Changing a nanobody at the surface of a streptococcal CheW-like domain

A serine sits in a loop just beyond a strand of the target, flanked by an aspartate and a leucine and offering both its hydroxyl and its backbone for hydrogen bonding. The target was a CheW-like domain-containing protein from Streptococcus, possibly a single domain of it, and the binder was a nanobody of 117 residues. All structures here were computer models, and the effects on binding were predicted from them rather than measured.

Target sequence: MALNIVVDIPATIGSIFKFKEFRNKKKFNSDEIVGTSIVVFDSLGNEHIVVIDKLAEKLSVLNTLKVFDDVEFQDLQGKVYGTSREDSTSVQLRLALTADNIRKVD

Starting nanobody: QVQLQESGGGLVQAGGSLRLSCKASGISLSDAFVTWYRQAPGKERELVALIFPGDTTRTVDSVKGRFTISRDNVQNTVYLEMNNLKPEDTAVYYCNARKAYDPPKYWGQGTQVTVSS

Folding the sequences together gives this model.
């Protein structure tokens, strides 16, 4: 049975992020570009990667963004998942972030 | 009513030092993003240094090791300590502030820094 965990992202890490960079996201085991990964800092200075299922050229704001510009995401969502190593008895929880869009907050 | 006021600019010879201040009223800087920007004549405004609400700091590569940003919560002031100044640092320096959960961004009026060779 899978447990669906809803994360309140604004209450957890805030709604204003500082832009660092973006990268193309490739389809698994392929050179095909299927989306964009946005690297940002939260209010504590921690890095997060937010995946948007749109090509970078469809996100025109990216051409205007500079490092540490303020950004917000449309429909930012987080999914919690666990990771463990074969030689470990512990599970580390991770947060996968996705969004529909990004905008510069002026 | 929120106000930010920069001070501490002036004329200095290359290799010199200045400390800029950004004093705030109507907003607490203790839990805000506070950023120093500069704008040289004919150029776009560029970020220089940032202090996060969590007190993490960042500086751009062109000033790394020369400029330090800090916060004094008692004075509600953010400083930019500028050392080993170069003529290319000549610009109007502005501070701004924004809280993580509050869209409005507030700007100061700017303070001129002039570095002579």
């Amino acid at each position: 049975m899978a447990l669906n965990i809803v994360v309140d992202i604004p209450a957890t890490i805030g709604s204003i992020f500082k832009f660092k960079e973006f990268r193309n996201k490739k389809k698994f085991n392929s050179d095909e570009i299927v989306g964009t990964s946005i690297v940002v800092f939260d209010s504590l200075g921690n890095e997060h990667i937010v995946v948007i299922d749109k090509l970078a050229e469809k996100l025109s704001v990216l051409n205007t963004l500079k490092v540490f510009d303020d950004v917000e995401f449309q429909d930012l969502q987080g999914k919690v998942y666990g990771t463990s190593r074969e030689d470990s008895t512990s599970v580390q929880l991770r947060l996968a972030l996705t969004a529909d869009n990004i905008r510069k907050v002026d | 009513q929120v106000q930010l006021q920069e001070s501490g600019g002036g004329l200095v010879q290359a290799g010199g030092s200045l400390r800029l201040s950004c004093k705030a009223s109507g907003i607490s800087l203790s839990d805000a993003f506070v950023t120093w920007y500069r704008q040289a004549p004919g150029k776009e405004r560029e970020l220089v240094a940032l202090i996060f609400p969590g007190d993490t700091t960042r500086t751009v590569d062109s000033v790394k090791g020369r400029f330090t940003i800090s916060r004094d919560n008692v004075q509600n002031t953010v400083y930019l300590e500028m050392n080993n100044l170069k003529p290319e640092d000549t610009a109007v320096y502005y501070c701004n502030a924004r809280k993580a959960y509050d869209p409005p961004k507030y700007w100061g009026q700017g303070t001129q820094v002039t570095v002579s060779s």

Numbering runs sequentially along each chain rather than by an antibody convention. At the start, the nanobody's CDR2 lay against the target's Ser43 loop and reached Phe68. CDR1 touched target Ile16, Lys18 and Ser43, while CDR3 stretched from a short helix at target Pro10 to Asp70 and the C-terminus. Each variant was made from the best design so far, called the template, and compared with it. Every change was in the nanobody.

The first variant combined phenylalanine 33 to tyrosine, leucine 50 to tryptophan and arginine 98 to tryptophan. Phe33 had touched target Ile16, Lys18 and Ser43, and Leu50 had touched Lys18 and Phe68. Arg98 had formed a salt bridge with target Asp70 and hydrogen bonds to the Val105 and Asp106 backbone. Predicted affinity decreased sharply, and no reliable binding arrangement emerged. Added bulk or the lost charge could have been responsible.

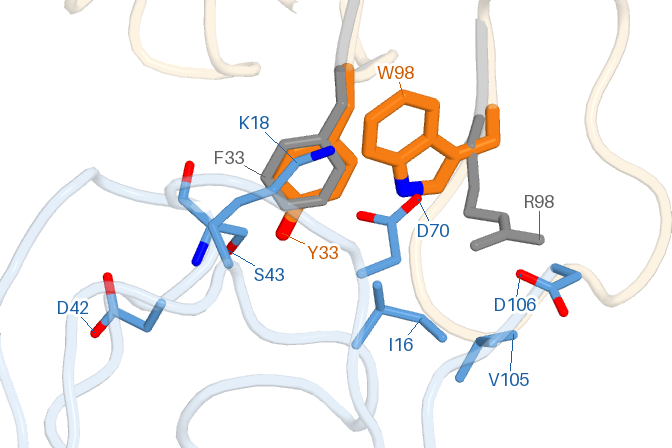
Arginine 98 to tryptophan and phenylalanine 33 to tyrosine are overlaid on the earlier pose, with old side chains gray, new ones orange and target residues, including Lys18 and Asp70, blue. The close-ups each come from a single predicted structure, whose polar contacts are dashed; only those that persist from model to model count as bonds in the text.

Glycine 54 to glutamate altered a CDR2 residue whose backbone had hydrogen-bonded to that of target Ser43. The calculation strongly disfavored it and could not place the nanobody with confidence. A long, charged side chain may fit poorly so close to the target loop.

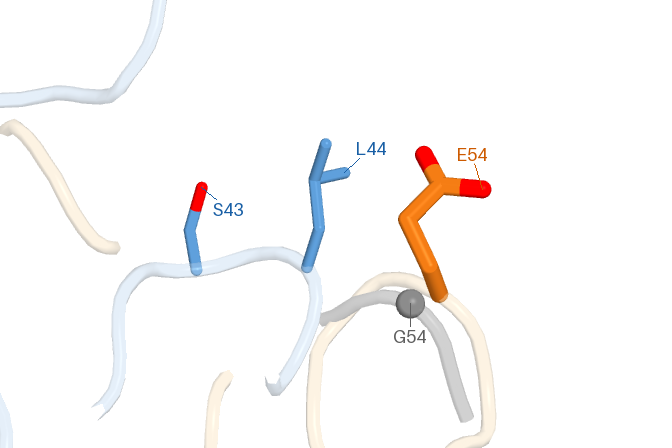
Glycine 54 to glutamate is shown beside target Ser43 and Leu44.

In CDR3, lysine 105 to tyrosine replaced a salt-bridge partner of target Asp70. The predicted effect was strongly negative, leaving the pose uncertain. A neutral ring cannot balance a carboxylate's charge, which probably mattered here.

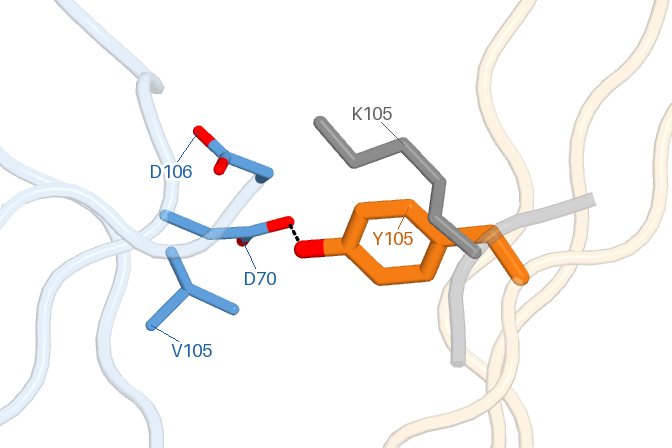
Lysine 105 to tyrosine is shown with target Asp70, Val105 and Asp106.

Glycine 54 to serine was paired with tyrosine 101 to phenylalanine. Gly54 had its backbone bond to target Ser43, while Tyr101 had hydrogen-bonded to the Pro10 backbone and touched Gly14. Predicted affinity increased, and the pair became the template. Ser54 touched target Leu44 and hydrogen-bonded to its backbone, and Phe101 rested on Thr12, Ile13 and Gly14. A small hydroxyl beside the loop and a nonpolar ring against the helix both seemed suitable, although their contributions could not be separated.

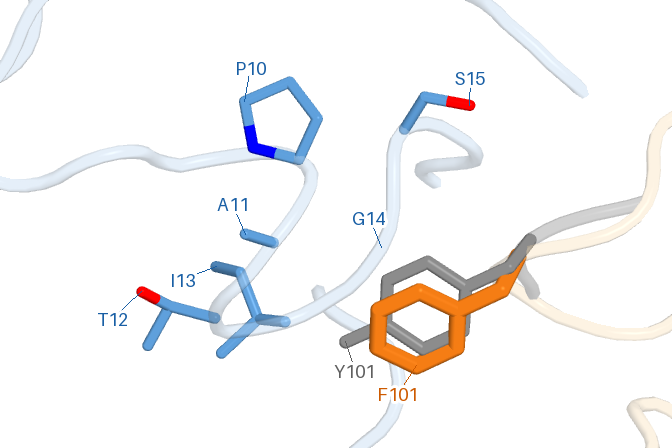
Tyrosine 101 to phenylalanine is shown against the target segment from Pro10 to Ser15.

Phenylalanine 52 to leucine altered a CDR2 ring that had lain against target Lys18, Phe41, Asp42, Ser43 and Gly45. Predicted affinity fell steeply, and no dependable pose remained. Leucine is also hydrophobic, so the position appeared to need the breadth or flatness of the ring.

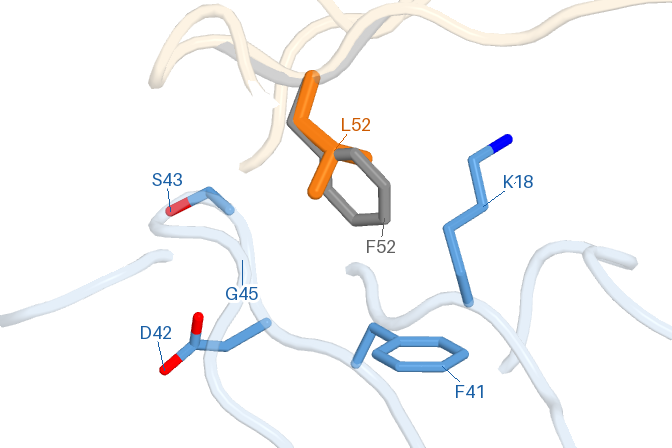
Phenylalanine 52 to leucine is shown among target Lys18, Phe41, Asp42, Ser43 and Gly45.

Another variant joined phenylalanine 52 to tryptophan with leucine 50 to glutamine, at the same ring and at a neighbor that had touched target Lys18 and Phe68. It was heavily disfavored by the calculation, which gave no trustworthy complex. Tryptophan may have been too large, or glutamine too polar beside Phe68.

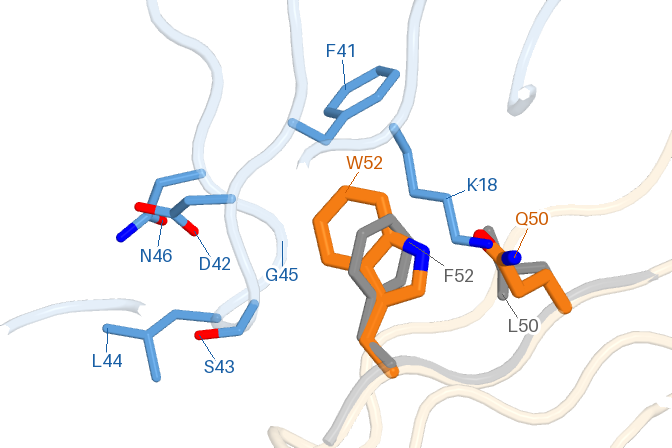
Phenylalanine 52 to tryptophan and leucine 50 to glutamine are overlaid on the earlier pose near target Lys18 and Phe41 through Asn46.

Proline 53 to arginine replaced a CDR2 residue that had simply rested on target Ser43. The predicted effect was positive, and the change was kept. Arg53 lay against Ser43 and Leu44, with a backbone-to-backbone hydrogen bond to Ser43 and a further bond to that residue. Proline lacks a backbone NH, so replacing it probably helped the loops pair, with the long side chain adding its own contacts. Nearby, Phe52 exchanged target Lys18 for Leu44, and Thr56 lost its hold on the target loop.

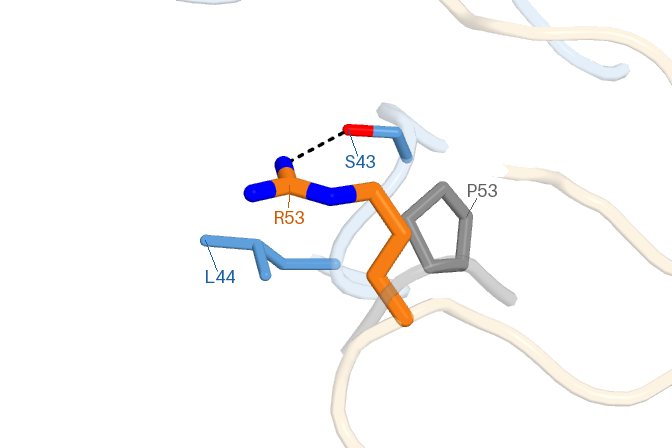
Proline 53 to arginine is shown with target Ser43 and Leu44.

Threonine 57 to proline concerned a CDR2 residue with no persistent target contact. Predicted affinity decreased greatly, and the model lost its well-defined pose. Contacts did not explain this, but proline may have distorted the backbone supporting CDR2.

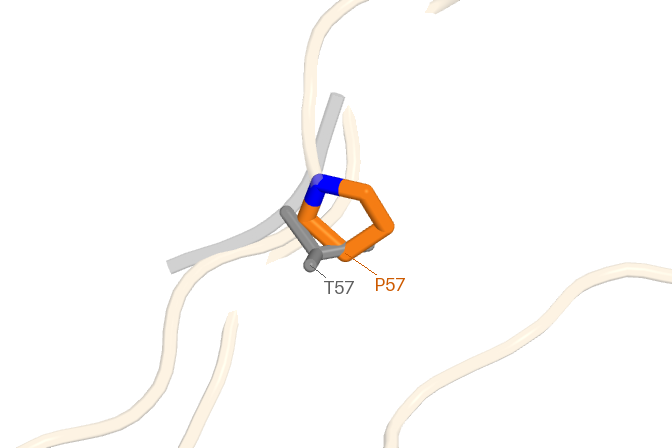
Threonine 57 to proline is overlaid on the earlier pose, with no target residue close enough to draw.

Phenylalanine 101 to methionine exchanged a ring that by then touched target Pro10, Ala11, Ile13 and Gly14. The predicted effect was about neutral, so Phe101 stayed. Met101 retained only the Pro10 contact, suggesting that extensive coverage of the helix was not essential.

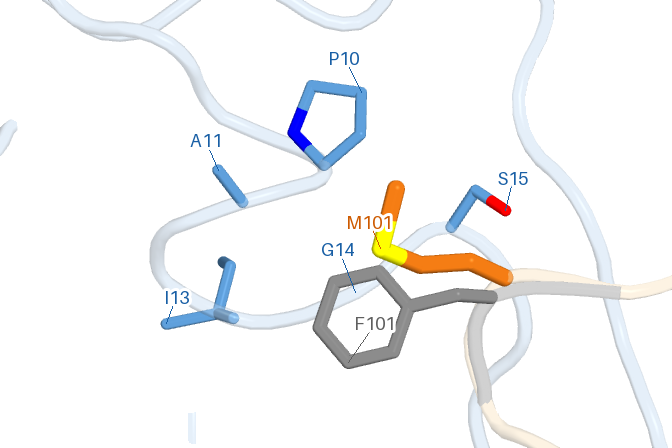
Phenylalanine 101 to methionine is shown near target Pro10, Ala11, Ile13 and Gly14.

Threonine 35 to valine, phenylalanine 52 to histidine and alanine 100 to tyrosine were made together. Thr35 had grazed target Lys18, Phe52 had covered Phe41 and Ser43 through Gly45, and Ala100 had made backbone hydrogen bonds with Ser15 and Ile16. The calculation strongly disfavored the combination and found no convincing pose. A more polar ring at 52 or crowding at 100 were plausible causes, but neither was isolated.

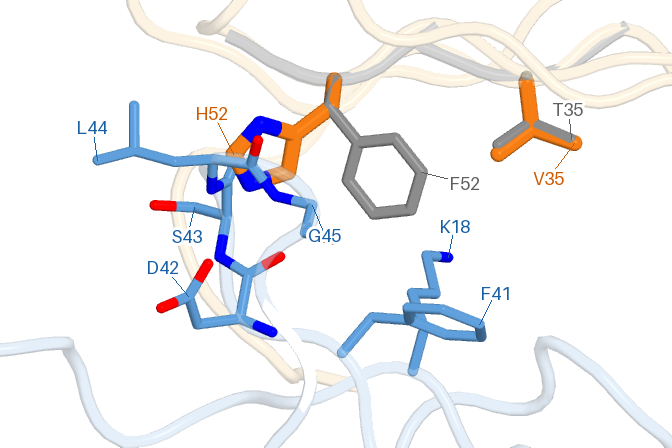
Phenylalanine 52 to histidine and threonine 35 to valine are overlaid on the earlier pose beside target Lys18 and Phe41 through Gly45.

In CDR1, phenylalanine 33 to methionine replaced a ring touching target Ile16, Lys18, Asp42 and Ser43. The calculation favored this variant, which became the template. Met33 kept only the Lys18 contact, and Lys105 regained a salt bridge to target Asp70 that had lapsed along the way. Leu50, Arg98 and Ala100 each lost a contact. A flexible side chain may have let the surfaces settle better, though the contacts alone did not account for the gain.

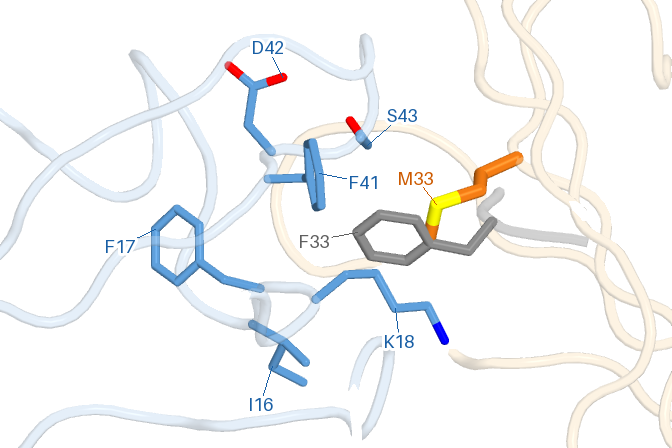
Phenylalanine 33 to methionine is shown with target Ile16, Lys18, Asp42 and Ser43.

Leucine 50 to lysine was combined with arginine 53 to lysine. Leu50 had touched target Phe68, and Arg53 had hydrogen-bonded to Ser43 and lain against Leu44. The predicted effect was severely negative, with the nanobody's position unresolved. A charge beside Phe68 and near target Lys18 could have been costly, as could the loss of arginine.

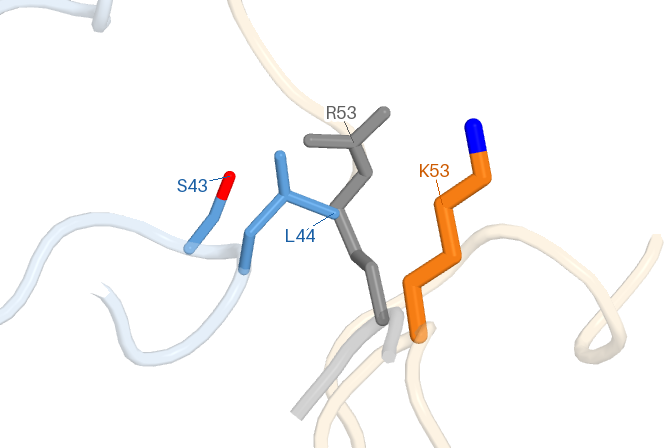
Arginine 53 to lysine is overlaid on the earlier pose at target Ser43 and Leu44.

Leucine 29 to serine, alanine 100 to glycine and proline 104 to glutamate came as a set. Ala100 now only brushed target Ser43, and the other two had no lasting contact. Predicted affinity increased, and all three were carried forward. Gly100 hydrogen-bonded through its backbone to Ser43, while Ser29 and Glu104 remained off the interface. Phe101 gained contacts with target Gly14, Asp42 and Leu44, and Ser54 ceased to rest against Leu44. CDR3 may have gained the freedom to approach the Ser43 loop, but no single change could be credited.

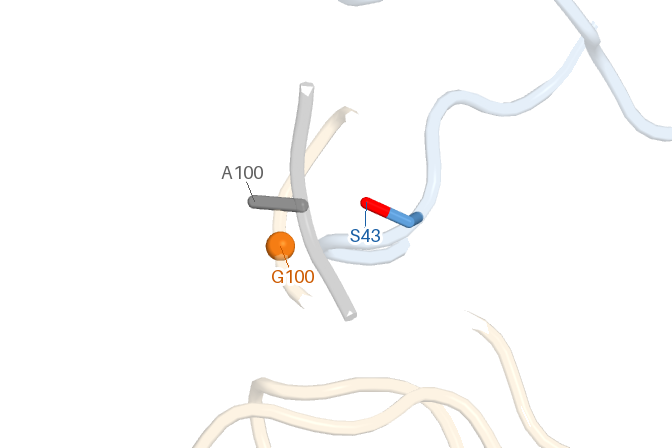
Alanine 100 to glycine is shown beside target Ser43.

Lysine 99 to leucine altered a CDR3 residue that had not engaged the target consistently. Predicted affinity was essentially unchanged, and the template was retained. Leucine did not engage it either, which probably explained the indifference.

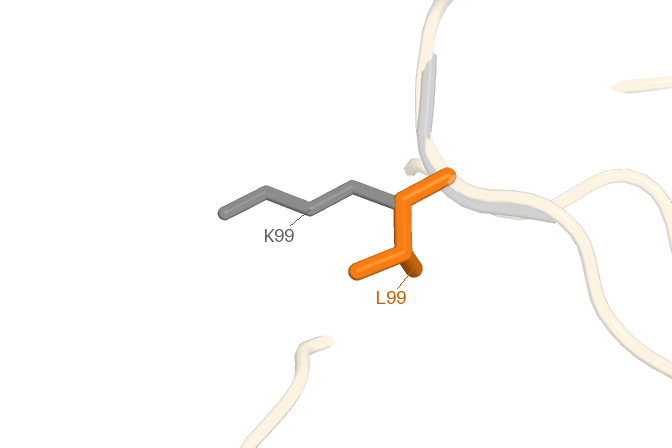
Lysine 99 to leucine is shown with no target residue near enough to draw.

Arginine 53 to lysine was then made alone, at the residue bonded to target Ser43 and lying against Leu44. The calculation disfavored it. Lys53 kept the backbone pairing and the Leu44 contact but lost the additional hydrogen bond and the packing with Ser43. Positive charge was apparently not enough, and arginine's broad guanidinium group seemed to matter. The decline was milder than with Lys50 also present, hinting that Lys50 had carried its own cost.

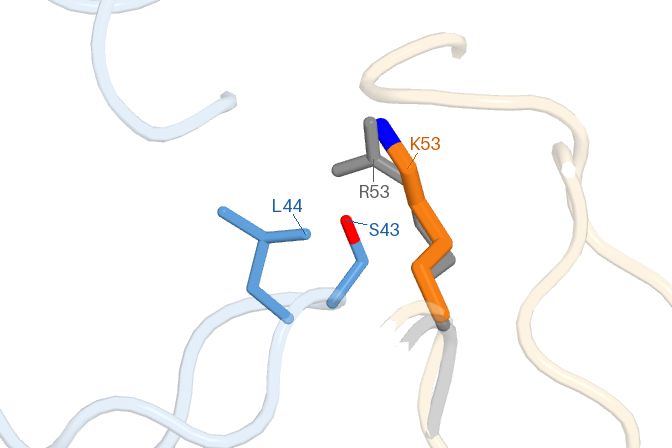
Arginine 53 to lysine is shown with target Ser43 and Leu44.

Serine 30 to glycine, valine 34 to isoleucine and threonine 56 to isoleucine involved residues then lacking regular target contact. The predicted effect was negligible, and none was adopted. Only Ile56 reached the target, skimming Leu44, probably too lightly to matter.

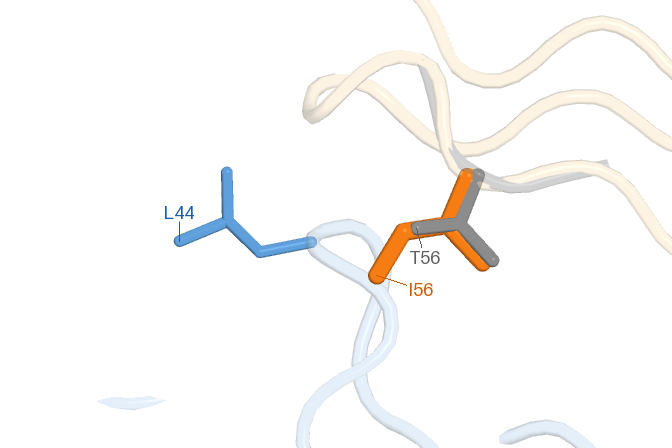
Threonine 56 to isoleucine is shown near target Leu44.

Valine 34 to isoleucine was also examined by itself, at a CDR1 position without sustained contact. The calculation showed no real preference, and Val34 remained. Isoleucine likewise stayed clear of the target, so the extra carbon presumably added nothing to the interface.

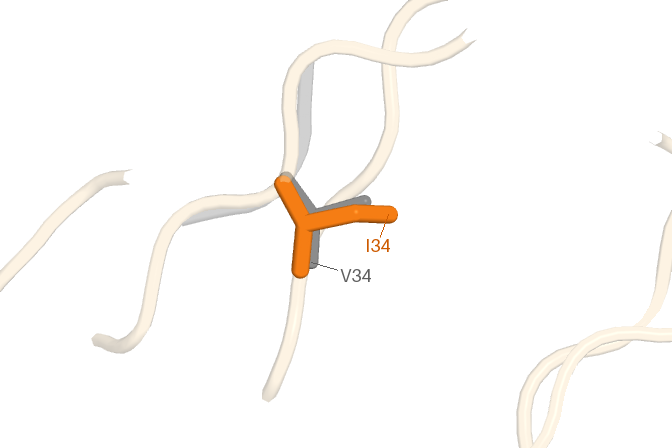
Valine 34 to isoleucine is shown with no target residue within drawing range.

Arginine 53 to phenylalanine was joined by arginine 58 to leucine and glycine 100 to threonine. Arg53 and Gly100 had both hydrogen-bonded to target Ser43, and Arg58 had rested on Phe68. Predicted affinity dropped sharply, and no credible pose was obtained. Losing arginine's polar group at 53 or crowding position 100 could have disrupted the Ser43 contacts, and the change at 58 may also have contributed.

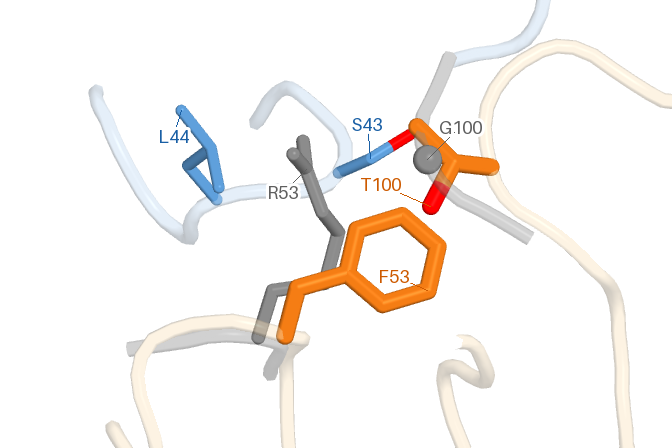
Arginine 53 to phenylalanine and glycine 100 to threonine are shown near target Ser43 and Leu44.

The best design overall carried Ser29, Met33, Arg53, Ser54, Gly100, Phe101 and Glu104. The calculation favored it over the starting nanobody by a wide margin and modelled its interface with confidence.

Final nanobody: QVQLQESGGGLVQAGGSLRLSCKASGISSSDAMVTWYRQAPGKERELVALIFRSDTTRTVDSVKGRFTISRDNVQNTVYLEMNNLKPEDTAVYYCNARKGFDPEKYWGQGTQVTVSS

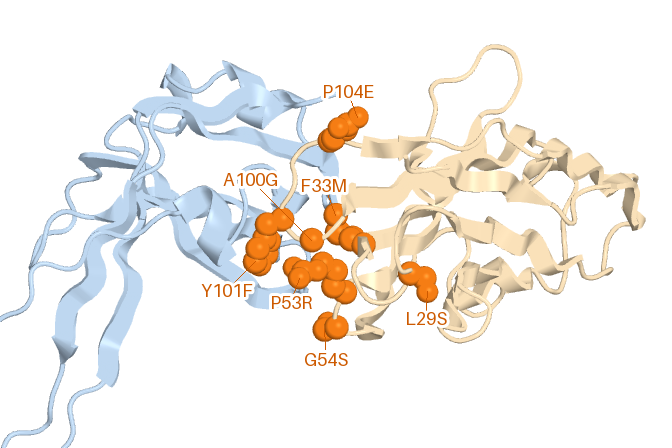
The final complex is shown with the target pale blue, the nanobody pale orange and the side chains that differ from the start as orange spheres.

The predictions favored a binder gathered around the target's Ser43 loop. They preferred phenylalanine at nanobody position 52, covering target Phe41 and Ser43 through Gly45, and arginine at 53, hydrogen-bonding to Ser43. Small residues suited the neighboring approaches, with Ser54 bonded to the target Leu44 backbone and Gly100 to Ser43, although each arrived with other changes. Flexible methionine was preferred at 33, against target Lys18, and either phenylalanine or methionine served at 101, beside the helix. Lysine at 105 supplied a positive charge for target Asp70. In the final model, nanobody Leu47, Leu50 and Arg58 covered target Phe68, Arg98 and Pro103 met Ile16, and Tyr37 hydrogen-bonded to Lys18.

The predictions argued against leucine at 52, lysine at 53, glutamate at 54, proline at 57 and tyrosine at 105. Bulky or polar replacements at 50 and larger residues at 100 appeared only in disfavored combinations, so they warranted caution on weaker evidence. The changes at 34 and 99, away from the target, offered no predicted gain.